The target is the flagellar hook-basal body complex protein FliE from Bacillales: MIDGASRIGLTMSSAVSPPAKPAEAQKQFAAFFKEALNRVNEAQIQADALTEKLVRGENVQLHDVMIAAQKASITLQLTLEIRNKAIEAYQEMMRMPL

The starting nanobody, numbered sequentially along its chain: QVQLVESGGGLVQAGGSLRLSCAASGSISSALIGGWYRQAPGKQRELVAAIGRKGETDYADSVKGRFTISRDNAKNTVYLQMNSLKPGDTAVYYCNLNLRRRGLYYFYWGQGTQVTVSS

This is the structural model for those sequences.
Amino acid sequence: MIDGASRIGLTMSSAVSPPAKPAEAQKQFAAFFKEALNRVNEAQIQADALTEKLVRGENVQLHDVMIAAQKASITLQLTLEIRNKAIEAYQEMMRMPL
Amino acid sequence: QVQLVESGGGLVQAGGSLRLSCAASGSISSALIGGWYRQAPGKQRELVAAIGRKGETDYADSVKGRFTISRDNAKNTVYLQMNSLKPGDTAVYYCNLNLRRRGLYYFYWGQGTQVTVSS
């Protein structure tokens, strides 16, 4: 009976690929989230610049202020939603049996 | 949290007038900009008129000279006086407030009021 050794080799090598490391997934998300926060900051800076012109009585169109303010608000809201969904997904992973 | 309630919509003959009101549940004196938008069936929502804290106004070209936006901080209300109405003004009209608090921007919307202009 010679076949036992060859079964072990095939079964072990094809069935057991380690999953992606959680630390690697977390690092990729952190980089993505940092970039999203940079876009929020850029939108906030633009909205603040136009809003300060409006407050100082400088010539600025109201619809431009409204568009920039809405962009800043929506961009932040979406970024926080993504963060919250990622936290929920992480918490579900940590409760899964091994 | 600010709630907005629009009123004053309805059916009117072409050439007629309506006055829309937008009552806020809280003070609007700190609002940067109040506005009226409209959305006709199958079209995107468009800005109709806006009013700033110091009374600055901005109007869509299609309504200039016919519509007047105003705000009454004592009554916490933004108004849209609509004169010389045309069938093309038929839409749901939405009130909007833009506030800035602690560096963050907040947008509040009403539920909308229907305006129908018959020929």
């Amino acid at each position: 009976m010679i076949d036992g050794a060859s079964r072990i080799g095939l079964t072990m090598s094809s069935a057991v690929s380690p999953p992606a490391k959680p630390a690697e997934a977390q690092k990729q998300f952190a980089a993505f989230f940092k970039e999203a926060l940079n876009r929020v900051n850029e939108a906030q800076i633009q909205a603040d610049a136009l809003t300060e012109k409006l407050v100082r009585g400088e010539n600025v169109q109201l619809h431009d202020v409204m568009i920039a303010a809405q962009k800043a608000s929506i961009t932040l809201q979406l970024t926080l939603e993504i963060r919250n969904k990622a936290i929920e997904a992480y918490q579900e992973m940590m409760r899964m049996p091994l | 949290q600010v709630q907005l309630v629009e009123s004053g919509g309805g059916l009117v003959q072409a050439g007629g007038s309506l006055r829309l009101s937008c009552a806020a549940s809280g003070s609007i004196s700190s609002a940067l900009i109040g506005g009226w938008y409209r959305q006709a069936p199958g079209k995107q929502r468009e800005l109709v008129a806006a009013i700033g804290r110091k009374g600055e106004t901005d109007y869509a070209d299609s309504v200039k000279g016919r519509f007047t936006i105003s705000r009454d901080n004592a009554k916490n209300t933004v108004y849209l006086q609509m004169n010389s109405l045309k069938p093309g003004d038929t839409a749901v009209y939405y009130c909007n407030l833009n506030l800035r608090r602690r560096g963050l921007y907040y947008f509040y919307w009403g539920q909308g009021t229907q305006v129908t202009v018959s020929s």

All structures and binding effects here are computed, not measured.

The first design puts glycine in place of Asn98 and lysine in place of Tyr105, both in the binder's CDR3. Asn98 grazes the target's Met66 and Ala69. Tyr105 lies against target Gln44, Ala47, Thr51 and Ala69 and hydrogen-bonds with Ala47, Asp48, Thr51 and Ser73. Computed binding goes down sharply, and no reliable pose emerges. Losing so well-connected a ring is the likelier cause, and the starting nanobody remains the baseline.

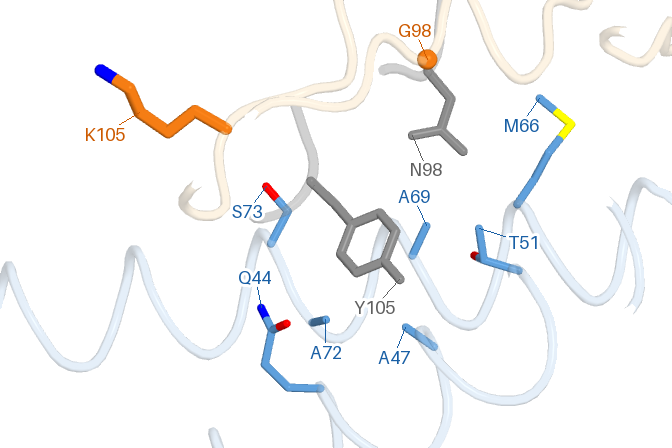
Lys105 and Gly98 overlaid on the baseline pose near target Ala47, Thr51 and Ala69, with old side chains gray, new ones orange and target residues blue. The close-ups each come from a single predicted structure, whose polar contacts are dashed; a bond that most other predictions lack is treated as absent in the text.

Next come isoleucine in place of Asp58 in CDR2 and serine in place of Gly103 in CDR3. Asp58 touches target Leu62 and hydrogen-bonds to His63, while Gly103 brushes target Gln44. The pair is predicted to be very damaging, leaving no dependable pose. Isoleucine's side chain cannot hydrogen-bond, and serine may restrict the loop.

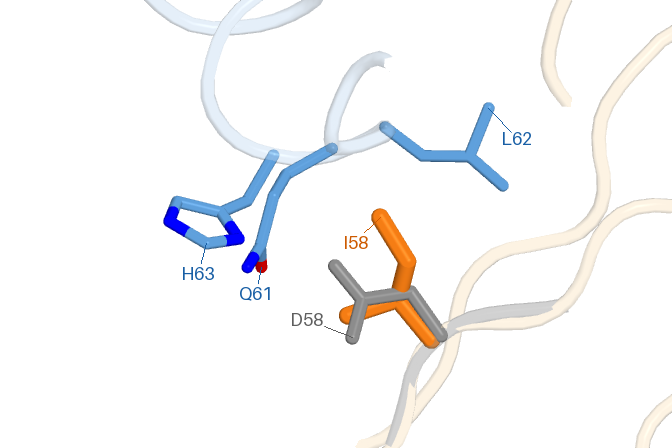
Ile58 overlaid on the baseline pose beside target Leu62 and His63.

Another design has asparagine in place of Gly52 in CDR2 and tyrosine in place of Asn96 in CDR3. The old residues only skim target Leu62 and Met66, respectively. Predicted affinity decreases steeply, with no convincing placement of the binder. Such faint contacts do not explain the loss, though added bulk might.

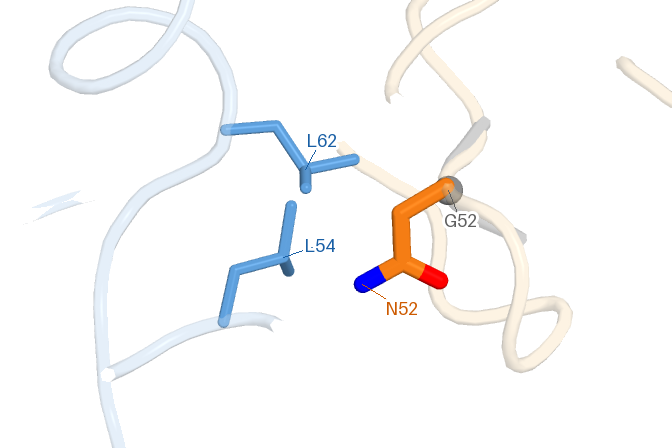
Asn52 overlaid on the baseline pose near target Leu54 and Leu62.

In CDR2, arginine goes in place of Lys54 and glutamine in place of Glu56. Lys54 hydrogen-bonds to the backbone of target Val55, and Glu56 rests on target Leu62. The swaps are expected to enhance affinity, and this design becomes the baseline. Arg54 lies along the target's Arg56 and Gly57, and Gln56 still meets Leu62, although binder Tyr37, Leu47 and Ala50 lose contacts. A neutral amide may suit that hydrophobic neighbor better than a charge does, but neither swap is tested alone.

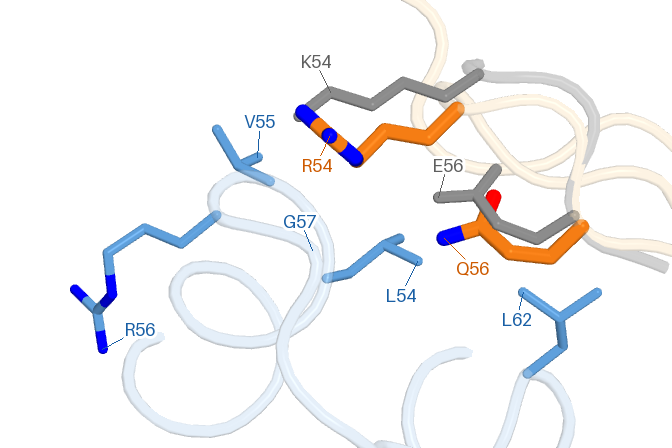
Arg54 and Gln56 with target Val55, Arg56, Gly57 and Leu62.

Now consider proline in place of Thr57 and leucine in place of Gly103. Thr57, in CDR2, grazes target Leu62, and Gly103's backbone now hydrogen-bonds to target Gln44. Computed binding goes far down, and no trustworthy pose is found. Either swap could distort its loop, since both restrict the backbone.

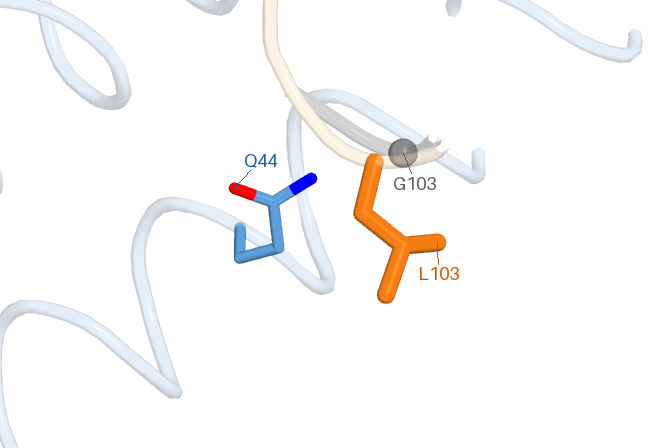
Leu103 overlaid on the baseline pose near target Gln44.

Serine in place of Arg53 in CDR2 is paired with leucine in place of Asn98. The old residues lightly touch target Val55 and Ala69, respectively. This is predicted to be advantageous, and both swaps join the baseline. Ser53 only skims target Leu54 and Val55, and binder Arg54 leaves target Arg56, but Leu98 settles against Ala69. A nonpolar side chain plausibly suits that methyl group better than an amide, though Ser53 may contribute.

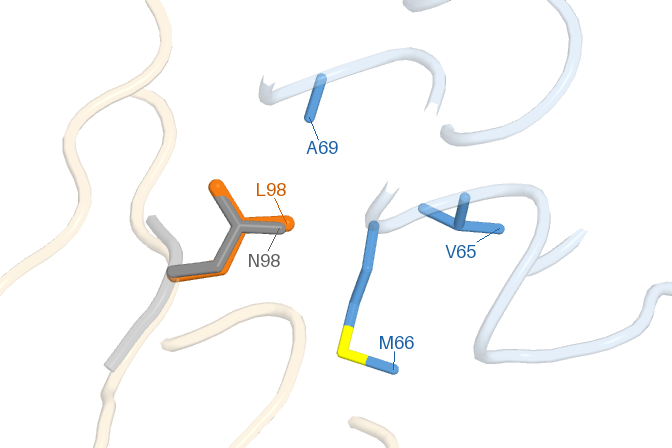
Leu98 with target Val65, Met66 and Ala69.

Asparagine in place of Gly52 returns, with lysine in place of Arg100 in CDR3. Gly52 brushes target Leu54 and Leu62, and Arg100 forms salt bridges with target Asp48 and Glu52. Predicted affinity is essentially unchanged, so the baseline stays. Asn52 fits against both leucines, while Lys100 keeps only the Asp48 bridge. Gain and loss may cancel. Asparagine's acceptance here makes Tyr96 the stronger suspect in the earlier pairing.

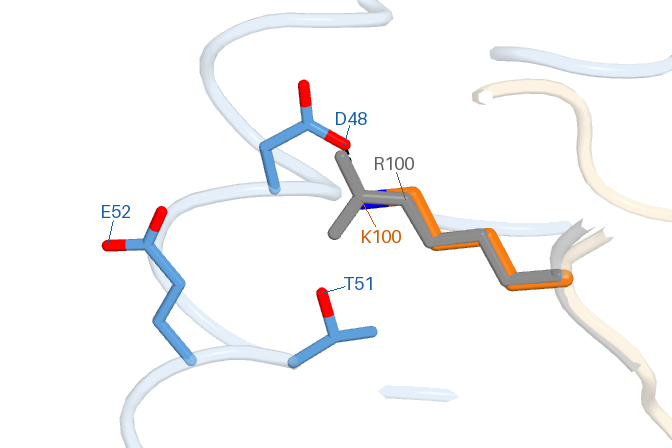
Lys100 with target Asp48, Thr51 and Glu52.

The next design carries proline in place of Ile33 and glutamine in place of Arg54. Ile33, in CDR1, nestles among target Leu54, Leu62, Val65 and Met66, while Arg54 touches target Val55 and bonds to its backbone. The swaps are expected to reduce affinity greatly, and no credible pose results. Proline probably fills the hydrophobic patch poorly or bends CDR1, though glutamine may share the blame.

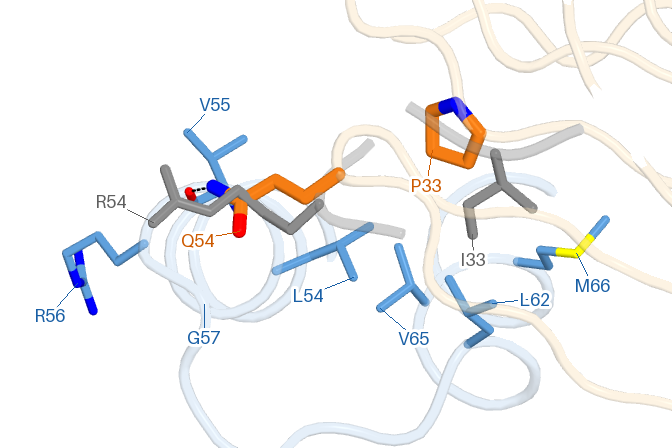
Pro33 and Gln54 with target Leu54, Val55, Leu62, Val65 and Met66.

Take threonine in place of Ser53 and lysine in place of Arg54. Ser53 skims target Leu54 and Val55, and Arg54 bonds to Val55's backbone. Both are predicted to be tolerated, without displacing the baseline. Thr53 stays peripheral, and Lys54 lies against target Val55 and Gly57 without the hydrogen bond. Either long, basic side chain seems to serve.

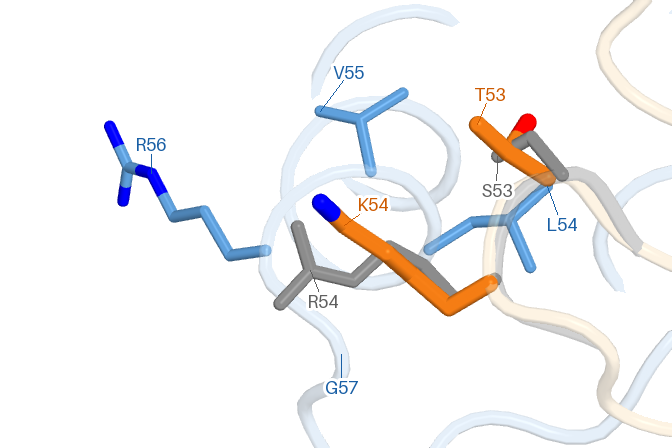
Thr53 and Lys54 with target Leu54, Val55 and Gly57.

Arginine in place of Ala50 in CDR2 accompanies tyrosine in place of Leu98. Ala50 grazes target Leu62 and Met66, and Leu98 rests on target Ala69. Computed binding goes down. The pose shifts, with Arg50 meeting target Leu54 and Tyr98 touching target Val65 and bonding to Thr51. Binder Ile33 moves from target Leu62, Val65 and Met66 to Thr51 and Val55. The larger side chains may pry it off its hydrophobic patch.

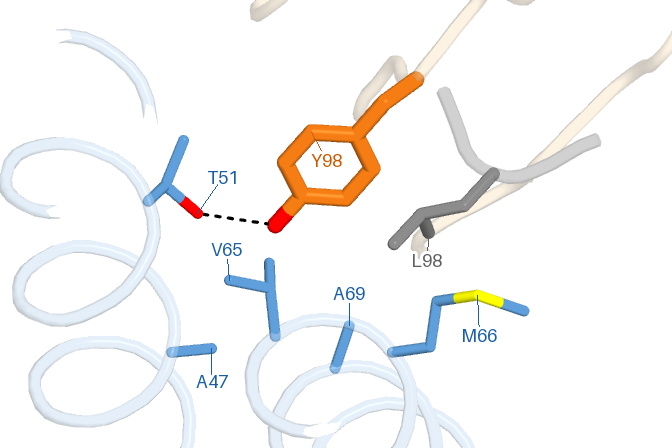
Tyr98 with target Thr51, Val65 and Ala69.

Back in CDR3, histidine goes in place of Gly103 and leucine in place of Tyr105. Gly103 bonds to target Gln44, and Tyr105 spans the target from Gln44 to Ser73. Predicted affinity decreases sharply. His103 merely brushes target Asp48, Leu105 touches Ala47 and Thr51 without hydrogen bonds, and binder Leu104 loses target Leu76. Hydrophobic contact alone seems a poor substitute for tyrosine's network.

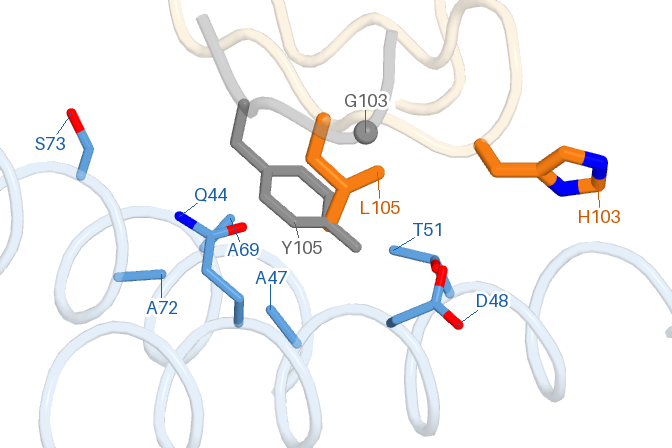
His103 and Leu105 with target Gln44, Ala47, Asp48 and Thr51.

Serine in place of Gly52 comes with lysine in place of Arg54. Gly52 skims target Leu54 and Leu62, and Arg54 holds target Val55. Computed binding stays level, and the baseline stands. Ser52 contacts both leucines, and Lys54 keeps the backbone bond to Val55. Position 52 apparently has room for a small side chain.

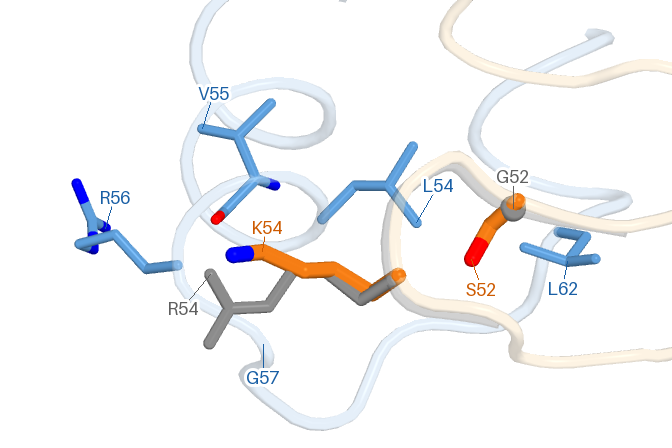
Ser52 and Lys54 with target Leu54, Val55 and Leu62.

Another design uses asparagine in place of both Gly52 and Asp58. Gly52 grazes target Leu54 and Leu62, and Asp58 by now only brushes Leu62 and His63. The pair is predicted to be damaging. The binder shifts: Asn52 bonds to target Glu52, Asn58 bonds to the backbone of target Leu54, and binder Ile33 leaves target Leu62 and Val65. Since Asn52 is accepted in another pairing, suspicion falls on Asn58 or the combination.

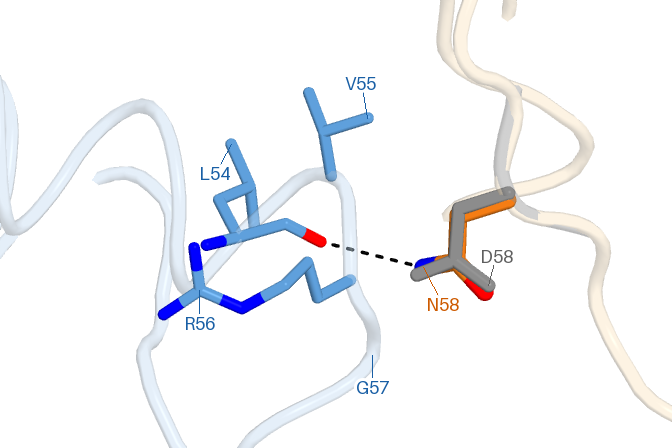
Asn58 near target Leu54 and Val55, with the old binder overlaid on the new pose.

Now isoleucine goes in place of Tyr105 and glycine in place of Phe107. Tyr105 bonds to target Ala47, Asp48, Thr51 and Ser73, and Phe107, also in CDR3, covers target Ala69 and Gln70. Computed binding goes down steeply. Ile105 touches Ala47 and Ala69, and backbone bonds form from Ile105 to target Gln44 and from Gly107 to Ser73. These probably cannot replace the surface buried by the aromatic rings.

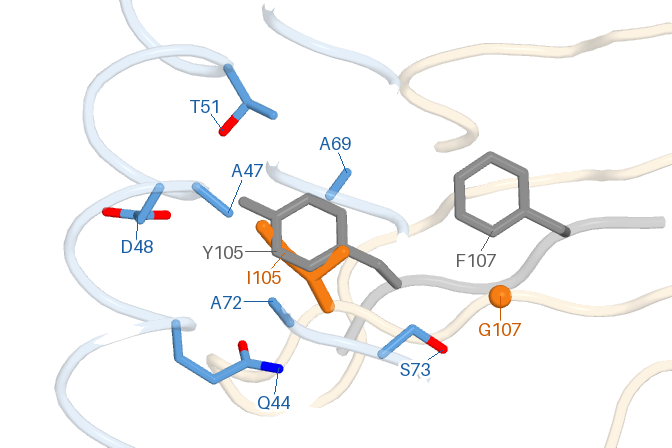
Ile105 and Gly107 with target Gln44, Ala47, Ala69 and Ser73.

Glutamine in place of Gly103 is combined with histidine in place of Tyr105. Gly103 bonds to target Gln44, beside Tyr105's network around Asp48 and Thr51. A large decrease in affinity is predicted. Gln103 only grazes Gln44 and Asp48. His105 bonds to Gln44 and Thr51 but loses the bonds to target Ala47, Asp48 and Ser73. Its shorter ring may lack the reach, though Gln103 could also cost something.

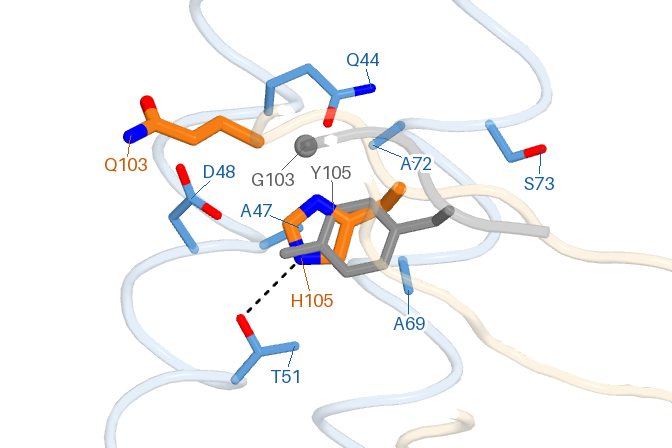
Gln103 and His105 with target Gln44, Asp48, Thr51 and Ser73.

Consider valine in place of Tyr105 and leucine in place of Phe107, whose rings both meet target Ala69. This is expected to reduce affinity severely. Val105 touches target Ala47, Asp48 and Ala69 but hydrogen-bonds only to Gln44, through its backbone, and Leu107 keeps just target Gln70. Smaller aliphatic side chains probably leave this helical surface underfilled.

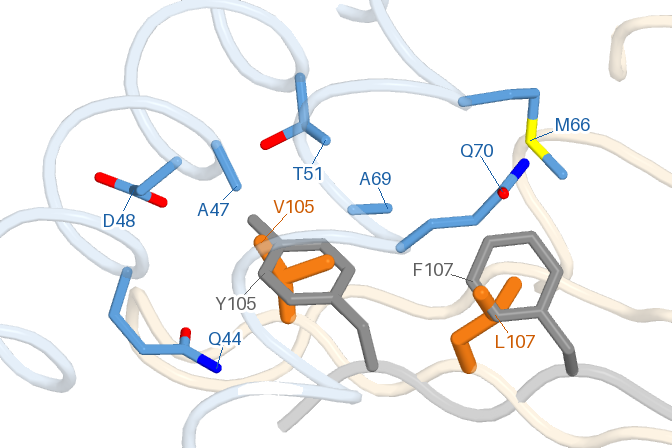
Val105 and Leu107 with target Ala47, Asp48, Ala69 and Gln70.

Phenylalanine in place of Gly103 joins tyrosine in place of Phe107. Gly103 bonds to target Gln44, and Phe107 lies over Ala69 and Gln70. Predicted affinity decreases. Yet those contacts survive, and Tyr107 adds a bond to the backbone of target Met66. The contacts do not explain the result; strain from replacing glycine is one possibility.

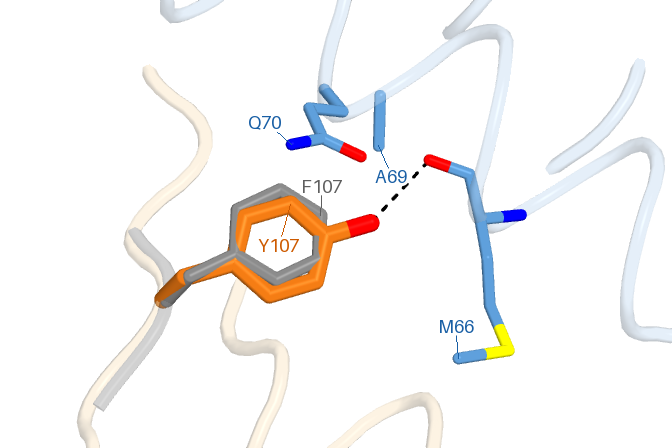
Tyr107 with target Met66, Ala69 and Gln70.

This design has leucine in place of Ile33 and tyrosine in place of Ser53. Ile33 sits among target Leu54, Leu62, Val65 and Met66, and Ser53 skims Leu54 and Val55. The swaps are predicted to be tolerated, with no clear gain, so neither is kept. Leu33 preserves the same contacts, and Tyr53 leans on target Leu54 and Val55. The patch seems to accept either leucine or isoleucine.

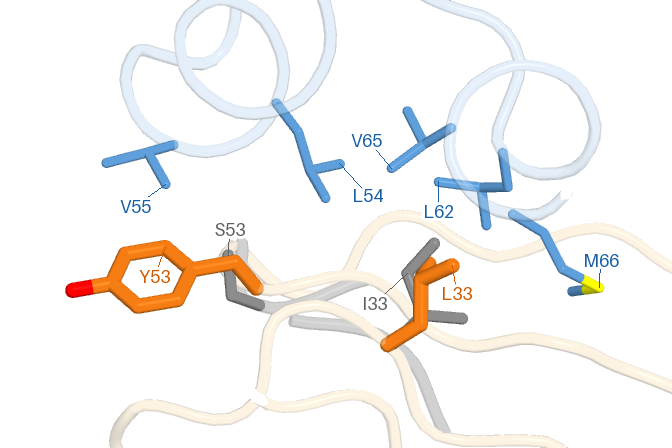
Leu33 and Tyr53 with target Leu54, Val55, Leu62, Val65 and Met66.

The best design overall carries Ser53, Arg54, Gln56 and Leu98. Its computed binding is far above the start's, with moderate confidence in the modelled interface: QVQLVESGGGLVQAGGSLRLSCAASGSISSALIGGWYRQAPGKQRELVAAIGSRGQTDYADSVKGRFTISRDNAKNTVYLQMNSLKPGDTAVYYCNLLLRRRGLYYFYWGQGTQVTVSS

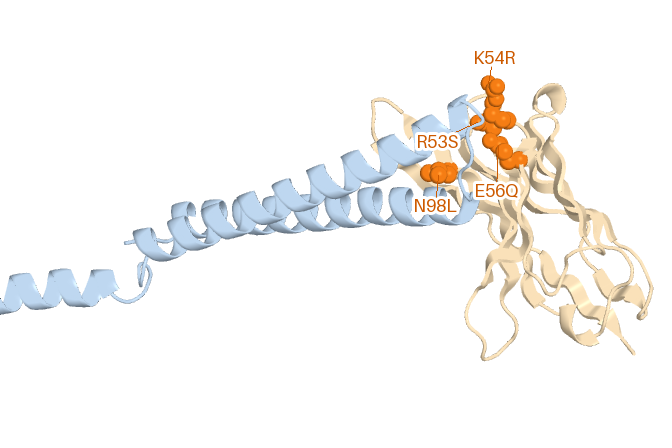
The final complex, with the target pale blue, the binder pale orange and the changed side chains as orange spheres.

The predictions favor a binder built around Tyr105, whose ring and hydrogen bonds span target Gln44 to Ser73, and a branched hydrophobic residue at 33 for target Leu54, Leu62, Val65 and Met66. They also favor Leu98 and Phe107 against target Ala69, a positive charge at 100 facing target Asp48 and Glu52, arginine or lysine at 54 beside target Val55, and neutral Gln56 by target Leu62. Binder positions 52 and 53 allow some variety.

They disfavor replacing binder Tyr105, Gly103 or Asp58, placing proline at 33 or 57, and adding bulk at 50, 96 or 98. Because the swaps come in pairs, these are inferences about individual positions, best supported for Tyr105, whose every replacement accompanies a large predicted loss.